Q: The target is the OTU domain of Arabidopsis thaliana OVARIAN TUMOR DOMAIN-containing deubiquitinating enzyme 12: LCELKVSGDGNCQFRALSDQLYRSPEYHKQVRREVVKQLKECRSMYESYVPMKYKRYYKKMGKFGEWGDHITLQAAADRFAAKICLLTSFRDTCFIEIIPQYQAPKGVLWLSFWSEVHYNSLYDI

The starting antibody Fv, numbered sequentially along each chain, is: VH: EVQLVQSGAEVKKPGASVKVSCKASGYTFTSHTMHWVRQAPGQGLEWIGYIIIKFRYATYARKFQGRVTMTADTSTSTVYMELSSLRSEDTAVYYCARVSKGINWILGYWGQGTLVTVSS VL: DVQVTQSPSSLSASVGDRVTITCRSSQSITDDDGDNELSWYLHKPGKAPQLLIYEASNRASGVPDRFSGSGSGTDFTLTISSLQPEDFATYYCQQVDDFRYTFGQGTKVEIK

In silico complex, binder last:
């Protein structure tokens, strides 16, 4: 596998998703907007897992530069009907699959996750 | 009725690991998070972390990162907390706790506690 | 990191006394909607902790009226208006910031 490195700012999850979805990290704002739409429109799928008032959470996640988390990854998988395969730097969990909750996946997105904070896009060699 | 029933007391030597279980009933197991909190003798409550059971994702307090692992078995509605490299200061009562319905940042339901004793 | 500090660390009181416990956070914990993400718990040895107050001022189900909470920003108070024999316990405030929970160090309420 080959890694396309994206900017190490608070947008990296959405840049990596954008690159996998659209073959360019530059559409990360649109990706973030779609993920926030999913959070808003399908509140019952996520609300019980967020340890703050839910409206505060999705407003926070709508801000440019705010770091994505596992909930935003699950929302992305659900929104885009895509399985997200995540290669991690964790010693005990080097591979994670995030699967759409209510749809069969229509595609697969490949990301790496470093140091509990940074995401990049992955390609076959 | 929400019930959280924990495994029995454990005695361990320094350097060992302990795995405490918490069996949940009275609600849809995968629809909520499960937290772990401990209290050492003469000390206050200390939050260890939580697991989002549906997504199998855990968040740990920084103090425990690298030593704690939380897992869940949906077939038995049971959450596990494993603490490794035990030290005498890990002697404590360990509680599982679930967030209150509708208020996801407060711990409204608690297990009975599991005493873990770490001694030479 | 947000820290919460309780005062006092212990107190002695008689049945019927008014008891006040404070909790101070290192940063404001009032959210954008004006709600305070602070809870109070009661804990007795050998028993599970019990939620008393959530969002600084709301009593949990089944909690007697003698328990009340107040405060905003960084300063919060738990009040027991008339202490009862079953109220001798340790009380904890708890906050959530950035998906992490912090308990205060506890306030032990003992009988005189």
């Amino acid at each position: 596998l080959c890694e396309l490195k994206v900017s190490g700012d608070g947008n990296c999850q959405f840049r990596a998703l954008s690159d996998q979805l659209y073959r360019s990290p530059e559409y990360h704002k649109q990706v973030r907007r779609e993920v926030v739409k999913q959070l808003k429109e399908c509140r019952s799928m996520y609300e019980s897992y967020v340890p703050m008032k839910y409206k505060r959470y999705y407003k926070k996640m709508g801000k440019f530069g705010e770091w994505g988390d596992h909930i935003t990854l699950q929302a992305a998988a659900d929104r885009f009907a895509a399985k997200i395969c995540l290669l991690t730097s964790f010693r005990d969990t080097c591979f994670i699959e995030i699967i759409p909750q209510y749809q069969a996946p229509k595609g697969v997105l490949w990301l790496s996750f470093w140091s509990e904070v940074h995401y990049n896009s992955l390609y076959d060699i | 009725e929400v019930q959280l029933v924990q495994s029995g007391a454990e005695v361990k030597k320094p350097g060992a690991s302990v795995k405490v279980s918490c069996k949940a009933s009275g609600y849809t197991f995968t629809s909520h998070t499960m937290h772990w909190v401990r209290q050492a003798p003469g000390q206050g409550l200390e939050w260890i972390g939580y697991i989002i059971i549906k997504f199998r994702y855990a968040t740990y307090a920084r103090k425990f990162q690298g030593r704690v692992t939380m897992t869940a078995d949906t077939s038995t509605s049971t959450v596990y907390m494993e603490l490794s490299s035990l030290r005498s200061e890990d002697t404590a009562v360990y509680y599982c706790a679930r967030v209150s319905k509708g208020i996801n940042w407060i711990l409204g339901y608690w297990g009975q506690g599991t005493l873990v004793t770490v001694s030479s | 990191d947000v820290q919460v500090t309780q005062s006092p660390s212990s107190l002695s009181a008689s049945v019927g006394d008014r008891v006040t416990i404070t909790c101070r956070s290192s940063q404001s914990i009032t959210d954008d909607d004006g709600d305070n993400e602070l809870s109070w718990y009661l804990h007795k040895p050998g028993k599970a902790p019990q939620l008393l107050i959530y969002e600084a001022s709301n009593r949990a189900s089944g909690v007697p009226d003698r328990f009340s909470g107040s405060g905003s920003g960084t300063d919060f108070t738990l009040t027991i208006s008339s202490l009862q024999p079953e109220d001798f316990a340790t009380y904890y405030c708890q906050q959530v910031d950035d998906f992490r929970y912090t308990f205060g160090q506890g306030t032990k309420v003992e009988i005189k």

A: Nothing here is measured in a lab: structures and outcomes alike come from a prediction model's assessment of the interface.

Q: What does heavy F55L do in CDR-H2?

A: It underperforms in silico. The phenylalanine rests against target Y49, Q74 and Q101, whereas leucine no longer reaches Q101. Neighboring heavy K54 also leaves target Y49. New hydrogen bonds appear elsewhere, but the broad ring probably fills this site better. The starting design remains the template, the best design so far.

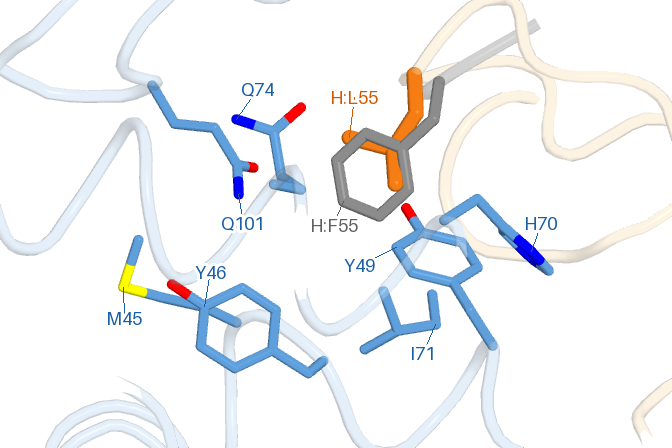
Heavy F55L near target Y49, Q74 and Q101, with the old side chain gray, the new one orange and target residues blue. These views use one predicted model apiece and draw its polar contacts as dashes; the description keeps to bonds found in a majority of the models.

Q: How about heavy H32F with light D97Y/D98G?

A: This variant is predicted to bind more tightly and becomes the template. In CDR-L3, light D97 has no steady partner, but tyrosine lies against target R56 and makes a backbone hydrogen bond to it. Heavy F32 makes no lasting contact, and light G98 only grazes the target. The new ring is a plausible cause, though no swap is isolated.

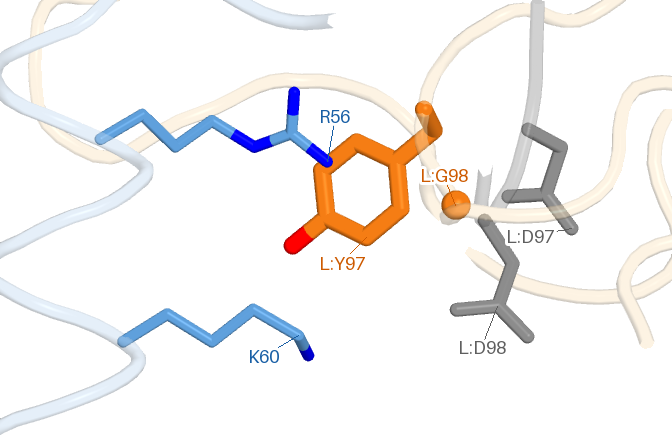
Light D97Y/D98G beside target R56 and K60.

Q: What happens with heavy Y57L and light D31N/Y97M?

A: They bring a large predicted loss, so the template stays. In the template, heavy Y57 touches target H70, while light D31 and Y97 both meet target R56. The variant cannot be placed with confidence, leaving its contacts unknown. Removing aromatic surface and a negative charge together may be too much, but the blame cannot be divided.

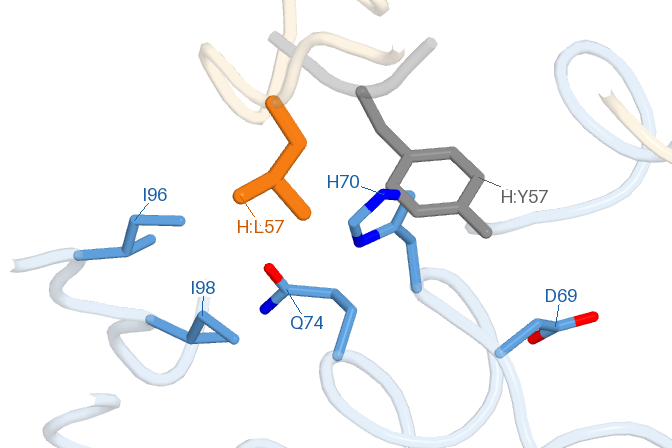
Heavy Y57L with target D69, H70 and Q74.

Q: And heavy W105Y, in CDR-H3?

A: The predicted effect is neutral, and the template is unchanged. Tyrosine covers target M52 and K53 just as tryptophan does, with some contacts traded elsewhere. The smaller aromatic side chain seems sufficient for this patch.

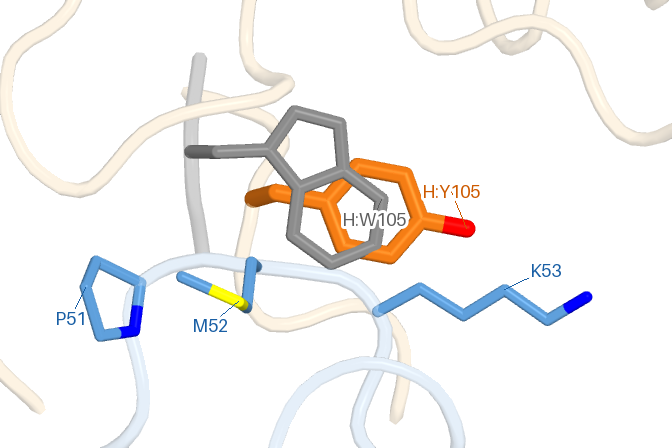
Heavy W105Y against target P51, M52 and K53.

Q: What if heavy W105Y comes with light Y97W/G98D?

A: That combination outperforms the template in silico, and all three swaps carry forward. Light W97 keeps the hold on target R56, and the restored light D98 forms salt bridges with target R56 and K60. Heavy Y105 adds target P51, while light D31 and D33 pair with target K53. Since the heavy swap is neutral alone, the light swaps probably matter, perhaps by matching this basic surface better.

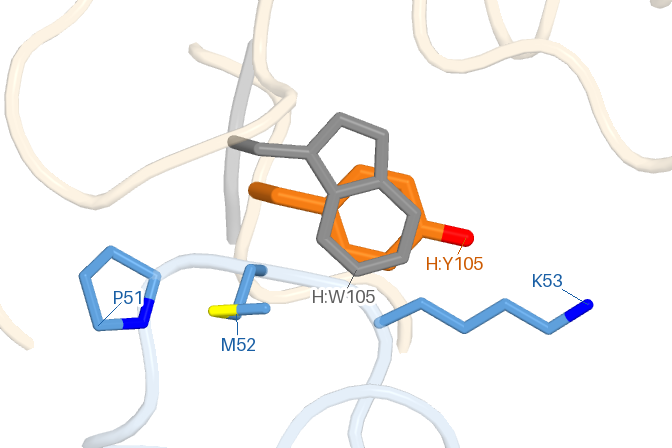
Heavy W105Y alongside target P51, M52 and K53.

Q: What does heavy I52V do in CDR-H2?

A: It gives a predicted gain and joins the template. Isoleucine touches target Y49 and I71. Valine, one carbon smaller, keeps Y49, and heavy Y57 takes over the contact with target I71. Trimming the side chain may let that nearby ring settle closer.

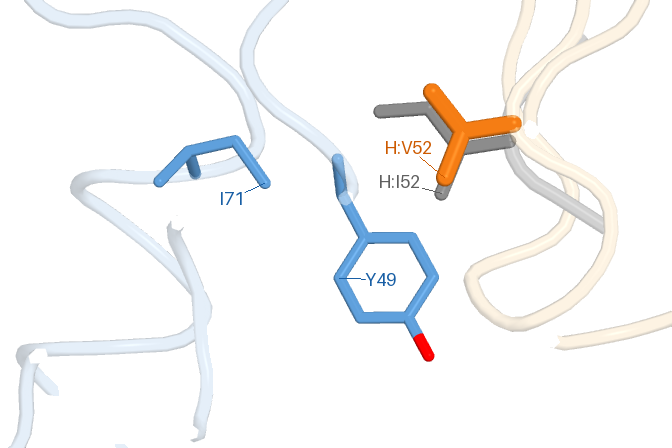
Heavy I52V next to target Y49 and I71.

Q: And light E37L, in CDR-L1?

A: It is slightly superior by the score and is kept. Both side chains lean on target K53, and light D31 now also meets target R56. The glutamate forms no salt bridge in the template, so leucine may suit the lysine's hydrocarbon stem a little better.

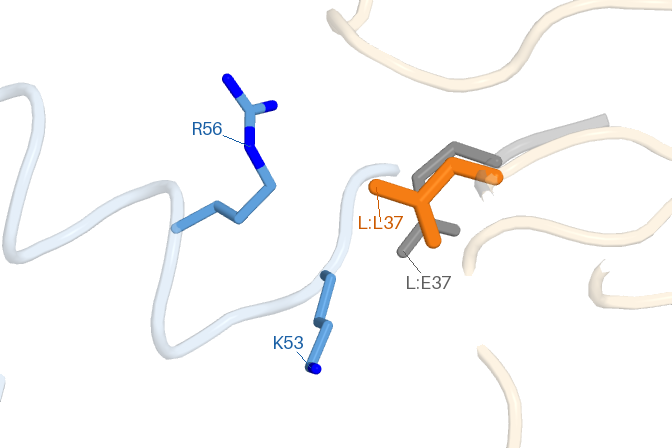
Light E37L with target K53 and R56.

Q: How does light W97Y/F99P/Y101W fare?

A: It underperforms slightly in silico and is set aside. Light Y97 retains target R56 and adds a hydrogen bond, while light P99 touches target M52 instead of P51. Light W101, like the tyrosine it replaces, rests on target P51 and bonds to its backbone. Light D31 loses target K53, but other acidic residues pick it up, so the contacts offer no clear explanation.

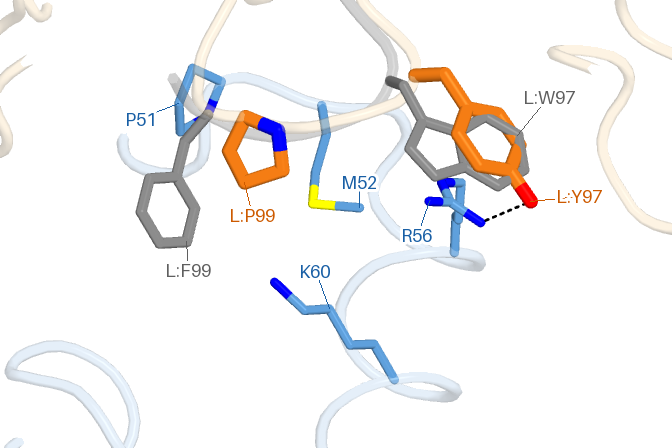
Light W97Y/F99P among target P51, M52, R56 and K60.

Q: What about heavy N104P/I106V with light W97Y?

A: This variant is predicted to bind far more weakly, and the template stands. Heavy N104 hydrogen-bonds to the backbone of target E47, V50 and M52. Proline has no donor for such bonds and keeps only the contact with target S48. Heavy 106 has no steady contact either way, and light Y97 still holds target R56. The missing bonds are a likely contributor.

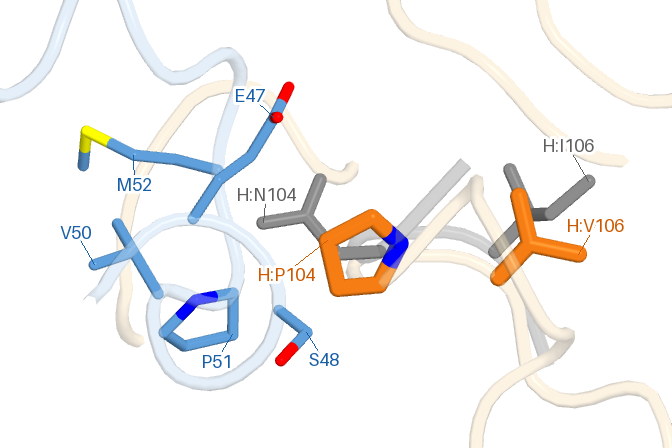
Heavy N104P/I106V near target E47, S48, V50 and M52.

Q: And heavy N104P alone?

A: The predicted effect is negative, though less severe, and the template keeps its asparagine. The same backbone bonds vanish, and light F99 slips off target P51. Proline is therefore costly in this setting, and the accompanying swaps in the previous variant apparently deepen the loss.

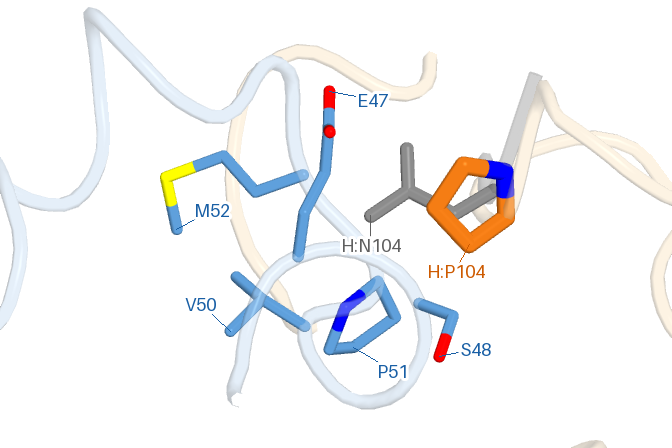
Heavy N104P beside target E47, S48, V50 and M52.

Q: What comes of heavy Y57T/Y105D with light D98Y?

A: It is far inferior by the score and is dropped. The swaps remove the heavy Y57 ring from target H70 and I71, the heavy Y105 ring from target M52 and K53, and the light D98 charge that pairs with target K60. No reliable arrangement of the complex emerges, so any or all of these could be responsible.

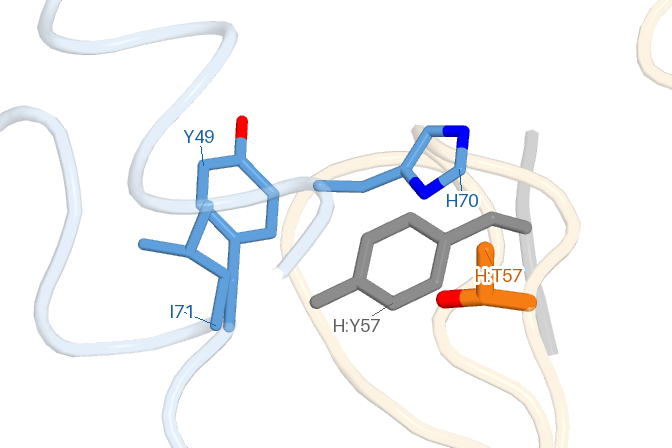
Heavy Y57T with target Y49, H70 and I71.

Q: How about heavy Y105W with light F99A/Y101W?

A: It comes out about level in silico, so the template stays. Each new residue keeps its predecessor's partners: target M52 and K53 for heavy 105, and target P51 for both light positions. Even alanine reaches that proline, suggesting that light 99 needs no large ring, at least in this company.

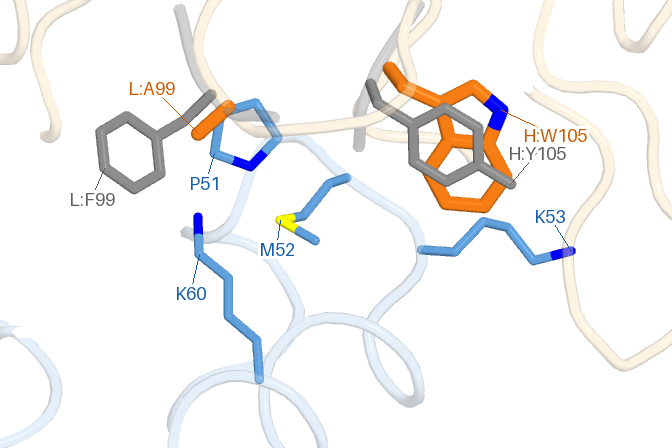
Heavy Y105W and light F99A around target P51, M52, K53 and K60.

Q: What does light D31Y do?

A: The predicted effect is strongly negative, and the aspartate stays. Light D31 forms a salt bridge with target K53 and lies against target R56. With tyrosine, the antibody's placement becomes uncertain. A small acid probably fits between these basic residues in a way that a bulky, neutral ring cannot.

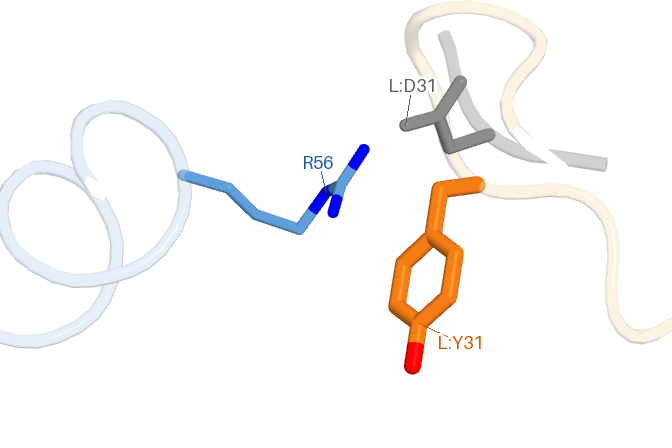
Light D31Y near target R56, with the old binder laid onto the new pose.

Q: And light D33Y, in the same loop?

A: It is predicted to bind much more weakly and is not kept. The aspartate forms salt bridges with target K53 and K55, while tyrosine only touches and hydrogen-bonds to K55. Light D98 also loses its bridge to target K60. A neutral contact appears to be a poor substitute for charge pairing here.

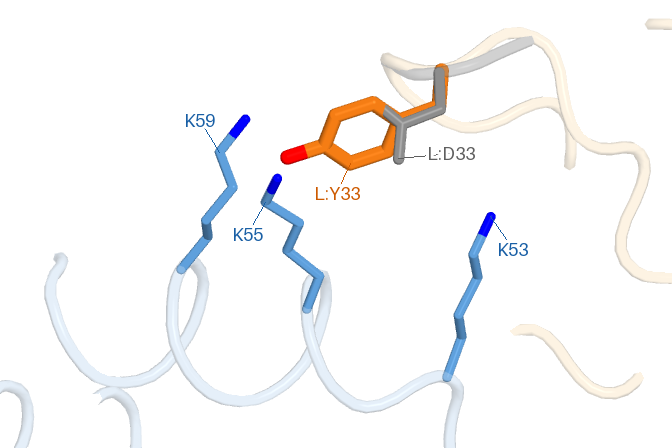
Light D33Y facing target K53, K55 and K59.

Q: What happens with heavy N104P and light F99T/Y101W?

A: They give a slight predicted gain and form the new template. Heavy P104 again gives up the backbone bonds, but now nestles against target V50 as well as S48. Light T99 reaches target M52 in addition to P51, light W101 preserves the bond to target P51, and heavy Y105 closes onto that residue too. Since proline alone is a predicted loss, the light swaps seem to compensate, perhaps through a closer fit, though their separate roles are unresolved.

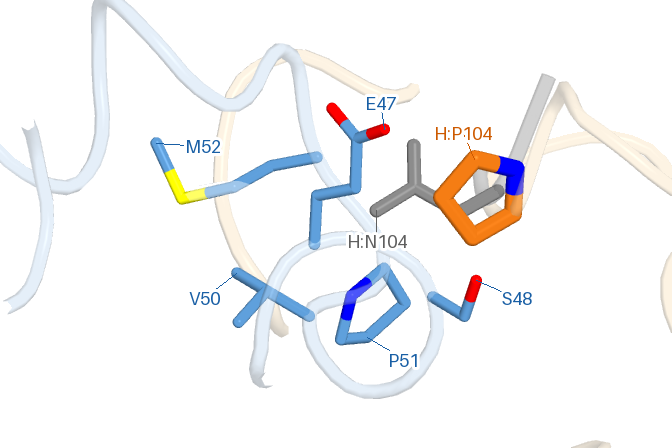
Heavy N104P with target E47, S48, V50, P51 and M52.

Q: Which design is best overall?

A: That last template, which is far superior to the start by the score. It carries heavy H32F/I52V/N104P/W105Y and light E37L/D97W/F99T/Y101W.

Its sequence is: VH: EVQLVQSGAEVKKPGASVKVSCKASGYTFTSFTMHWVRQAPGQGLEWIGYIVIKFRYATYARKFQGRVTMTADTSTSTVYMELSSLRSEDTAVYYCARVSKGIPYILGYWGQGTLVTVSS VL: DVQVTQSPSSLSASVGDRVTITCRSSQSITDDDGDNLLSWYLHKPGKAPQLLIYEASNRASGVPDRFSGSGSGTDFTLTISSLQPEDFATYYCQQVWDTRWTFGQGTKVEIK

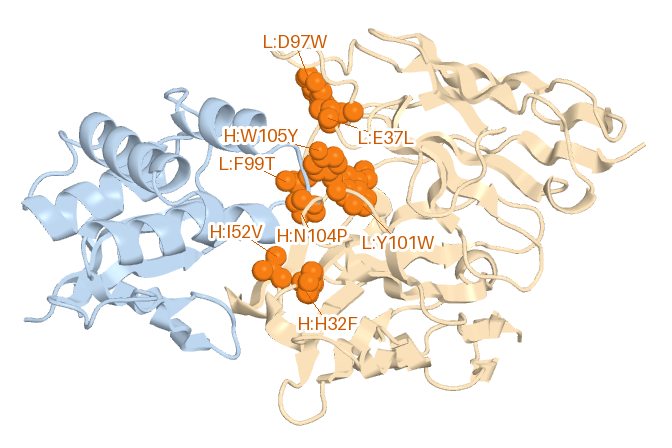
The whole final complex, with the target pale blue, the binder pale orange and side chains that differ from the start as orange spheres.

Q: What does this target want from a binder?

A: The predictions favor acidic side chains facing its basic stretch from K53 to K60. Aspartates at light 31, 32, 33, 35 and 98 pair with the target's lysines, and the evidence is strongest for light 31 and 33. The long stems of these basic residues also offer packing, with an aromatic at light 97 on target R56 and leucine at light 37 on target K53.

Around target Y49, H70, I71 and Q74, they favor rings at heavy 55 and 57 beside a compact valine at heavy 52. Target P51 to K53 accepts tyrosine or tryptophan at heavy 105 and light 101, while light 99 can be small. Heavy 104 suits an asparagine that bonds to the target backbone, with proline favored only alongside light T99 and W101.

The swaps to avoid, by these predictions, are tyrosine at light 31 or 33, leucine at heavy 55, proline alone at heavy 104, and combinations that strip several interface rings and charges at once.